# Substitutions in a minibinder against the E. coli terminase small subunit

The chemical problem on the Escherichia coli terminase small subunit was to cover exposed hydrophobic side chains while accommodating the lysines and backbone polar groups beside them. The site ran across several helices and out along a C-terminal tail. All structures and binding effects here came from computation, so read them as predictions rather than measurements.

Target sequence: MLTTQKRKFALALMSGKNKTASAIAAGYSAKTARVKGSQLAKDPEVLAFIARKQCETVEVDEVPVYPH

Starting binder, 94 residues: SEEEIKKEIIKILEELLKKHPNEIENIFIHQFALAPKKYYEDFKKELKKLKSDEERIKLFLDFAKKIYDKMSEKMLKKHLELAKLMAKILNSND

Backbone model:
């Protein structure tokens, strides 16, 4: 499930923050942010969100073609 | 050019897959999130048949090349940035 915290983490990564800083920016505990940031950076929902956000404007004007 | 962009993406992905063989499914999800879900399911099905990292990487790259062959230069540039971001995330030691 893609929570508000996971979205904030993903956006922080996209802005250039490292995994630990992104976890802190998303509101996770600073005490565990290194471990949490490492876990979140491999979360399939976070990874999919980043890809969709990165390609958002292209999807409006252009649809990717995928082979059969 | 499209060919230069495709070659750069493939180079990044191959290096990333060699360094992080256990991340192959997550790299696929990140790189191809816009593809229909069936595409990822088909990839996972074929991936289960393969035991060596070399074979699994070749499968990934074969899927990727087919996908990129149909993309515009604009979309390839976006996918290049995705590959660079995934490499930054996985190669980081923070």
């Amino acid at each position: 499930m893609l929570t508000t915290q996971k979205r904030k983490f993903a956006l922080a990564l996209m802005s250039g923050k490292n995994k630990t800083a992104s976890a802190i920016a998303a509101g996770y505990s600073a005490k565990t942010a290194r471990v949490k940031g490492s876990q979140l950076a491999k979360d399939p929902e976070v990874l999919a969100f980043i890809a969709r956000k990165q390609c958002e404007t292209v999807e409006v004007d252009e649809v990717p073609v995928y082979p059969h | 050019s499209e060919e230069e962009i495709k070659k750069e993406i493939i180079k990044i992905l191959e290096e990333l897959l060699k360094k992080h063989p256990n991340e192959i499914e997550n790299i696929f999800i990140h790189q191809f999130a816009l593809a229909p879900k069936k595409y990822y399911e088909d990839f996972k099905k074929e991936l289960k048949k393969l035991k060596s990292d070399e074979e699994r990487i070749k499968l990934f790259l074969d899927f990727a090349k087919k996908i990129y062959d149909k993309m515009s230069e604009k979309m390839l540039k976006k996918h290049l940035e995705l590959a660079k971001l995934m490499a930054k995330i996985l190669n980081s030691n923070d």

Substitutions were always in the binder, and each mutant was built on the running best and compared with it.

## K65E and M86F

Binder Lys65 had no steady target contact, while Met86 in helix 5 rested on target Leu47. With K65E and M86F, predicted binding came out weaker than for the starting design.

Phe86 still touched Leu47 and Glu65 stayed unengaged. Binder Lys70 lost target Val65, while Ile89 gained packing on target Lys19. These small shifts did not explain the drop.

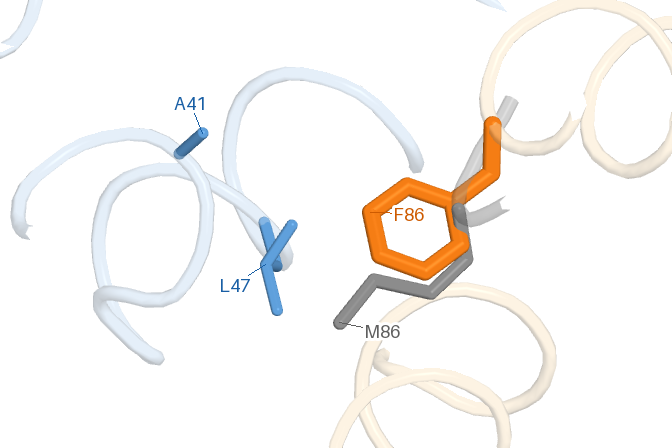
M86F near target Ala41 and Leu47, with the old side chain gray, the new one orange and target residues blue. These views use one predicted model apiece and draw its polar contacts as dashes; a bond that most other predictions lack is treated as absent in the text.

## K78D and D94H

Binder Lys78 lay against target Cys55 and Val58. Terminal Asp94 touched target Asn18, hydrogen-bonded to Lys19 and Thr20, and formed a salt bridge with Lys19. Bottom line on K78D and D94H: much poorer predicted binding.

The mutant could not be placed reliably. Losing either lysine's long aliphatic stem or the Asp94 side-chain charge could have been responsible.

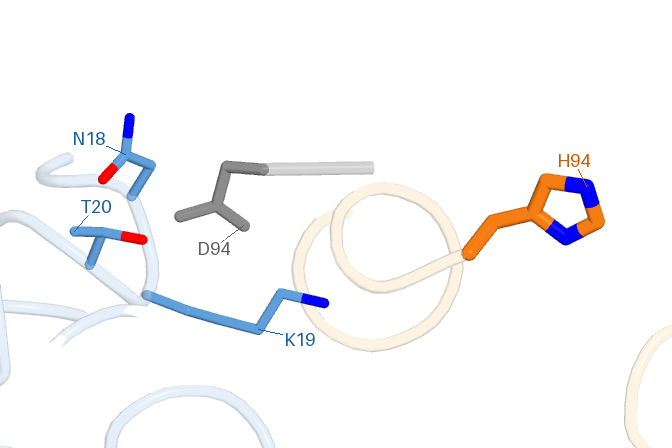
D94H laid onto the earlier design's pose, with target Asn18, Lys19 and Thr20.

## L90F

Binder Leu90, at the end of helix 5, leaned on target Lys42. Here's my read on L90F: probably a large loss in predicted affinity.

Phe90 contacted target Leu47 instead, while binder Met86 lost Leu47 and Ile67 lost target Pro67. The ring may have crowded its neighbors.

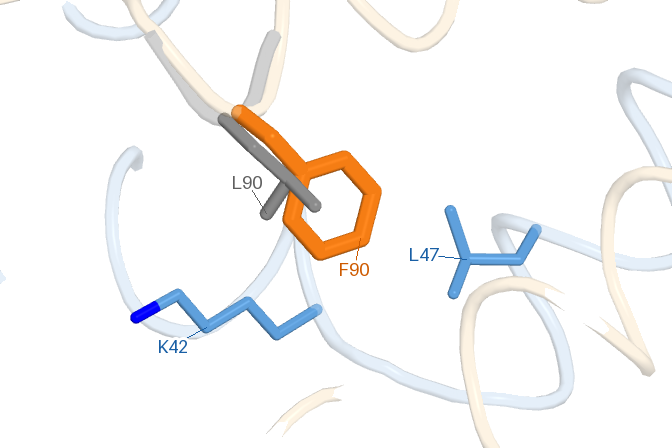
L90F with target Lys42 and Leu47.

## I67M

Binder Ile67 in helix 4 sat against Tyr66 and Pro67 in the target's tail. With I67M, modelled binding came out stronger, making this the running best.

Met67 kept both partners, and binder Leu85 picked up target Ile50. A flexible, unbranched side chain plausibly fitted those rings more comfortably.

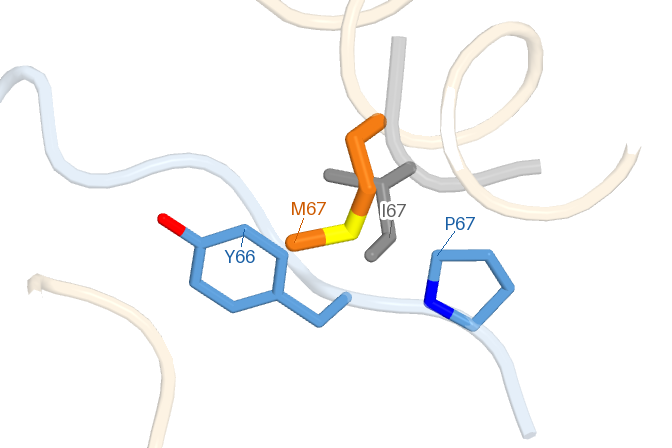
I67M with target Tyr66 and Pro67.

## A35F and M75Q

Binder loop residue Ala35 touched target Tyr66, and Met75 in helix 5 touched target Cys55. Bottom line on A35F and M75Q: poorer predicted binding.

The pose shifted, putting Phe35 on target Val60 and Gln75 on Val58. Binder Met67 lost Tyr66, and Ile29 and Tyr39 also lost contacts. Added bulk at 35 or polarity at 75 may have unsettled the tail.

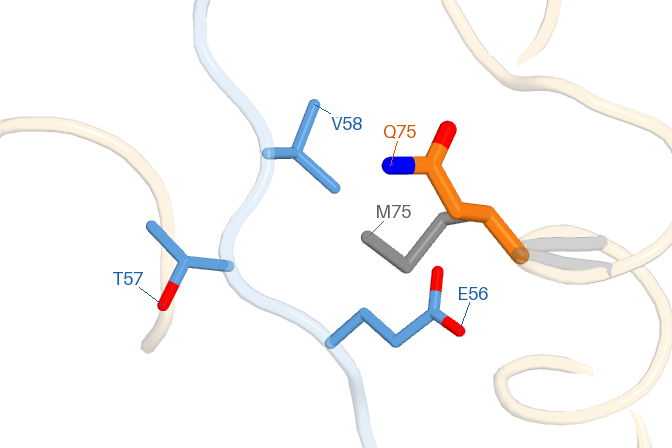
M75Q with target Glu56, Thr57 and Val58, the old binder laid onto the new pose.

## L90F on the I67M background

Binder Leu90 now only grazed target Lys42. Here's my read on L90F in this setting: probably a large drop in computed affinity.

Phe90 reached target Lys42 and Leu47, but binder His30 lost its hydrogen bond to the Leu47 backbone, Lys78 lost one to target Gln54, and Leu82 left target Ile50. Crowding around Leu47 again seemed plausible.

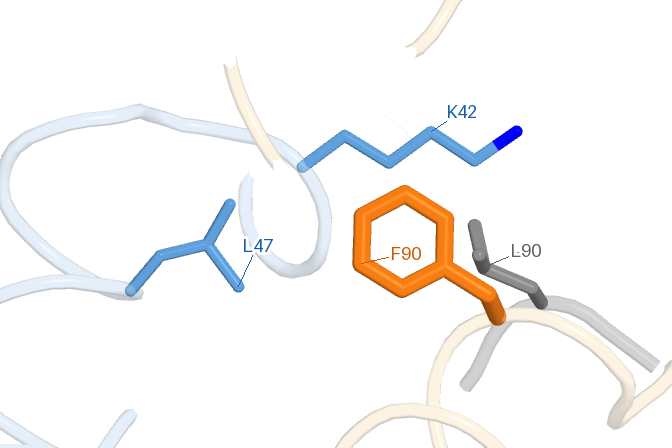
L90F beside target Lys42 and Leu47.

## K88I and S92R

Binder Lys88 brushed target Gly16, and Ser92 made a backbone hydrogen bond to target Lys19. With K88I and S92R, predicted binding came out far weaker than for the running best.

Ile88 had no steady partner. Arg92 lay on target Gly16 and Asn18 and bonded to the Lys17 backbone instead. Its positive charge may have suited this lysine-rich stretch poorly, though K88I could also have contributed.

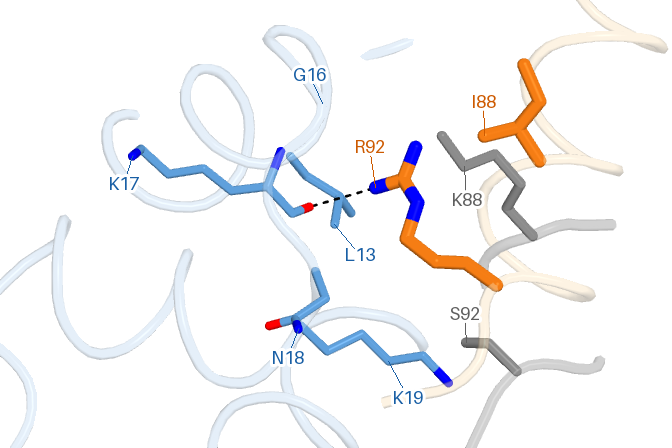
S92R and K88I with target Leu13, Gly16, Lys17, Asn18 and Lys19.

## E81D and L90K

Binder Glu81 in helix 5 and Leu90 made only marginal contact with target Gln54 and Lys42, respectively. Bottom line on E81D and L90K: much poorer modelled binding.

No dependable pose emerged. Lys90 might have repelled Lys42, and aspartate is a poorer helix former than glutamate.

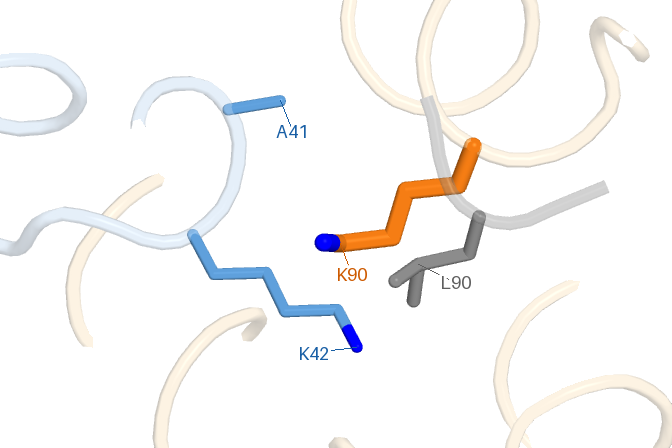
L90K with target Ala41 and Lys42.

## F63K and L82I

Binder Phe63 in helix 4 had no steady target contact, whereas Leu82 in helix 5 nestled against target Ile50, Ala51 and Gln54. Here's my read on F63K and L82I: probably a loss in predicted affinity.

Ile82 kept Ala51 and Gln54 but missed Ile50, and Lys63 stayed off the target. Leucine's shape may have fitted better, or removing Phe63 may have loosened the binder's own fold.

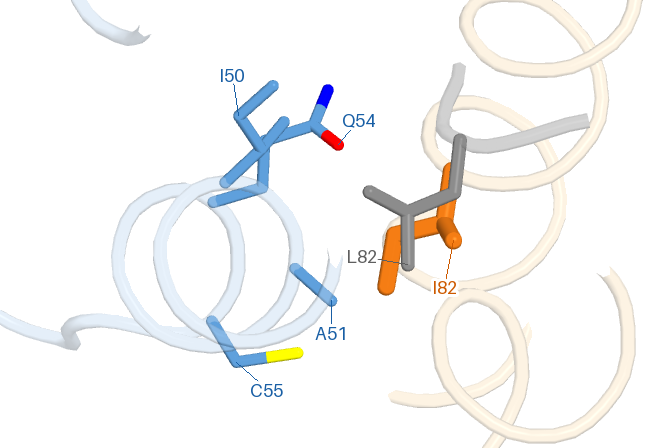
L82I with target Ile50, Ala51, Gln54 and Cys55.

## Y39F and I89M

Binder Tyr39 in helix 3 covered target Tyr66, Pro67 and His68. Ile89 touched target Leu13 and Ala41, with a backbone hydrogen bond to Lys19. With Y39F and I89M, computed binding came out far weaker.

Met89 kept those contacts and added target Ile50, but Phe39 had no steady hold on the tail. The missing hydroxyl may have mattered, although the pairing left that unresolved.

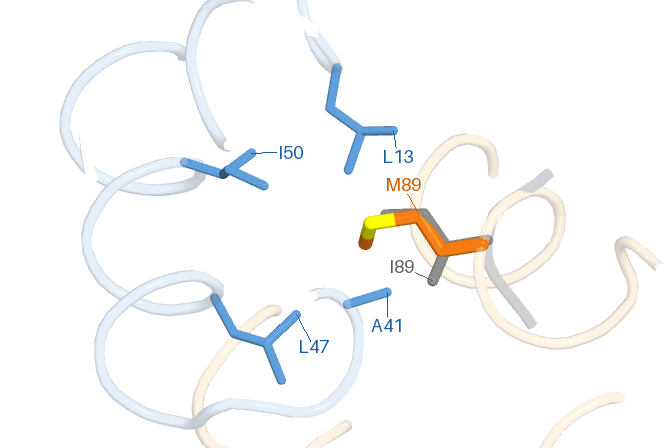
I89M with target Leu13, Ala41, Leu47 and Ile50.

## E23Q and S72M

Binder loop residue Glu23 both lay against target Lys42 and formed a salt bridge with it, while Ser72 skimmed target Glu62. Bottom line on E23Q and S72M: poorer predicted binding.

Gln23 kept the packing without the salt bridge, and Met72 found no steady partner. Binder Met75, Lys78 and Leu82 also lost contacts, so the missing charge was not necessarily the cause.

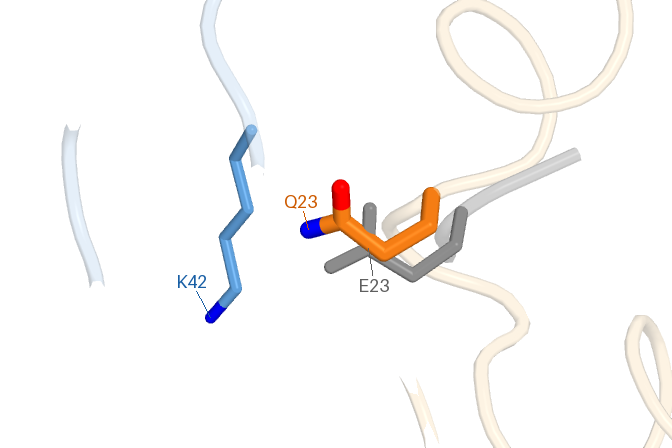
E23Q with target Lys42.

## H30G and L90F

Binder His30 in helix 2 touched target Leu47 and Ile50 and hydrogen-bonded to the Leu47 backbone. Leu90 had little contact with target Lys42. Here's my read on H30G and L90F: probably a gain in predicted affinity. Both were carried forward.

Gly30 hardly touched the target, while Phe90 settled on Leu47 and binder His79 gained target Cys55. Since L90F alone had fared badly on this same background, I inferred that removing histidine made room for the ring. H30G was never tested alone.

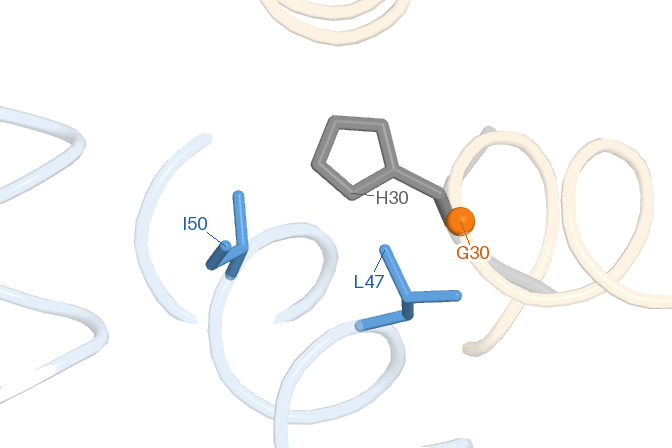
H30G with target Leu47 and Ile50.

## G30E and K88E

Binder Gly30 sat just within reach of target Leu47 and Ala51, and Lys88 hydrogen-bonded to the backbone of target Gly16. With G30E and K88E, predicted binding came out far weaker than for the running best.

The complex had no trustworthy arrangement. Glu30 would have put bulk and charge into a tight hydrophobic spot, and Glu88 could not donate lysine's hydrogen bond. Either might have sufficed.

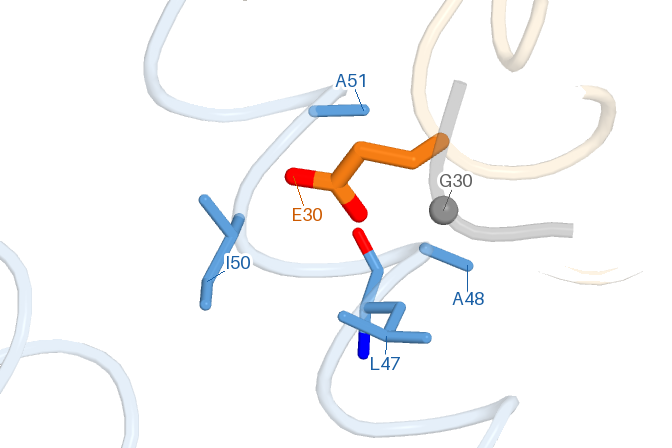
G30E with target Leu47, Ala48, Ile50 and Ala51.

## E23L and M86F

Binder Glu23 still held its salt bridge to target Lys42, and Met86 rested on target Leu47. Bottom line on E23L and M86F: improved predicted binding, and a new running best.

Leu23 lay against Lys42, presumably along its aliphatic stem. Phe86 spanned Leu47 and target Ile50, and binder Phe90 gained target Ala41. M86F had lost when paired with K65E, so the different partner or the Gly30/Phe90 surroundings may have mattered. Neither substitution was isolated.

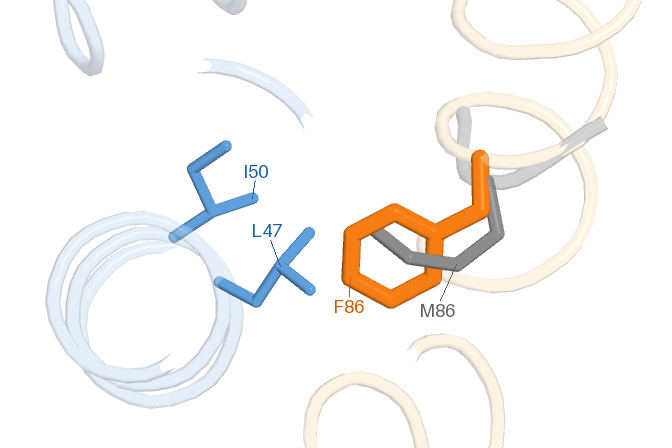
M86F with target Leu47 and Ile50.

## L82W and I89W

Binder Leu82 contacted target Ile50, Ala51 and Gln54, while Ile89 contacted target Leu13 and Lys19. Here's my read on L82W and I89W: probably a large loss in modelled affinity.

Trp82 traded Ile50 for target Cys55, and Trp89 reached Ile50. Binder Phe86 lost Ile50 and Phe90 lost target Ala41. The indoles likely overfilled this face, and new hydrogen bonds from binder Tyr39 to the tail did not compensate.

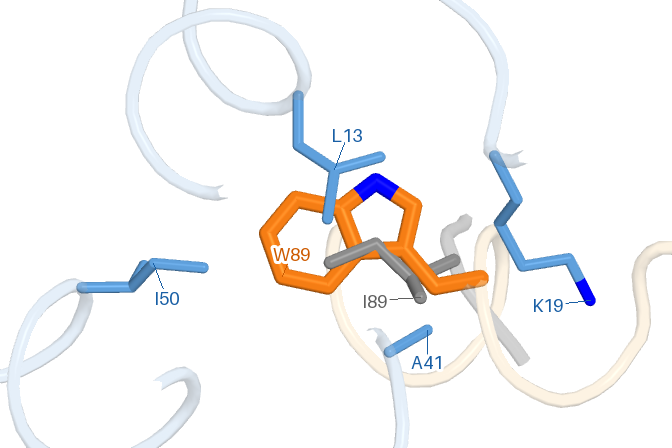
I89W with target Leu13, Lys19, Ala41 and Ile50.

## F90Q and S92F

Binder Phe90 covered target Ala41 and Leu47, and Ser92 made its backbone hydrogen bond to target Lys19. With F90Q and S92F, computed binding came out weaker.

Gln90 bonded to the Ala41 backbone but gave up the hydrophobic packing. Phe92 lay on target Asn18 and Lys19, and the backbone bonds from binder positions 89 and 92 to Lys19 disappeared. Either loss could have explained the result.

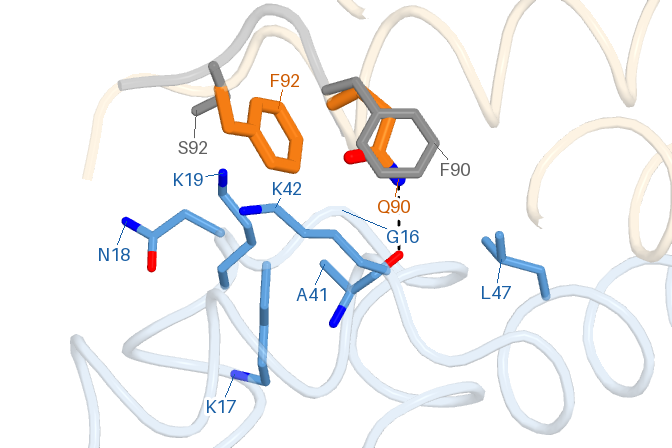
F90Q and S92F with target Gly16, Lys17, Asn18, Lys19, Ala41, Lys42 and Leu47.

## L34K and P36H

In the binder loop after helix 2, Leu34 touched target Ala51, Arg52 and Cys55, and Pro36 touched target Tyr66. Bottom line on L34K and P36H: poorer predicted binding.

Lys34 formed a salt bridge with target Glu59, and His36 had no steady contact. An exposed ion pair probably could not repay the lost nonpolar packing.

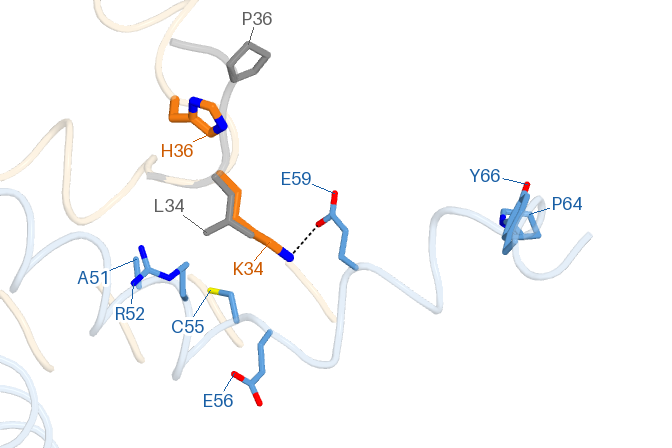
L34K and P36H with target Ala51, Arg52, Cys55, Glu56, Glu59, Pro64 and Tyr66.

## What this target wants from a binder

The overall best design carried E23L, H30G, I67M, M86F and L90F. Its predicted binding was far better than the start's, with a confidently modelled interface.

Final sequence: SEEEIKKEIIKILEELLKKHPNLIENIFIGQFALAPKKYYEDFKKELKKLKSDEERIKLFLDFAKKMYDKMSEKMLKKHLELAKLFAKIFNSND

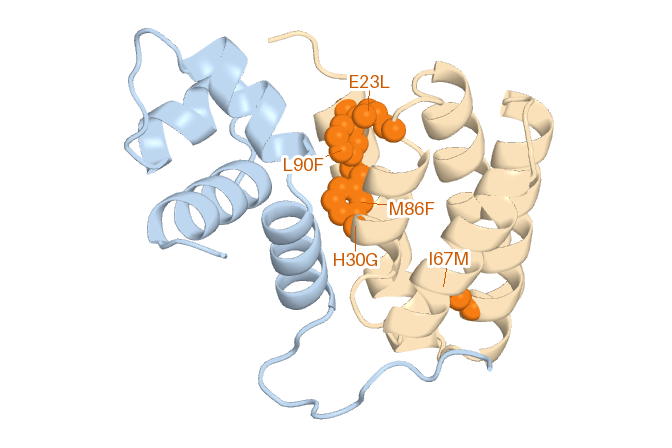
The final complex, with the target pale blue, the binder pale orange and side chains that differ from the start as orange spheres.

The predictions favored a hydrophobic face on binder helix 5, with Leu82, Phe86, Ile89 and Phe90 covering target Leu13, Ala41, Leu47, Ile50 and Ala51. Phe90 was favored only alongside Gly30, which apparently left it room. Binder Leu34 extended the coverage toward target Cys55, and Leu23 could replace the salt bridge to target Lys42 when paired with Phe86.

At the target's tail, the predictions favored flexible Met67 against Tyr66 and Pro67, supported by compact Ala35 and Pro36. At target Lys19 and Thr20, they favored keeping the hydrogen bonds from binder Ile89, Ser92 and Asp94.

The things to avoid were a ring at binder position 90 with His30 still present and, more tentatively because they came from paired substitutions, charges at 30, 34 or 90, tryptophans at 82 and 89, bulk at 35 or 92, and replacing Tyr39 or Lys88.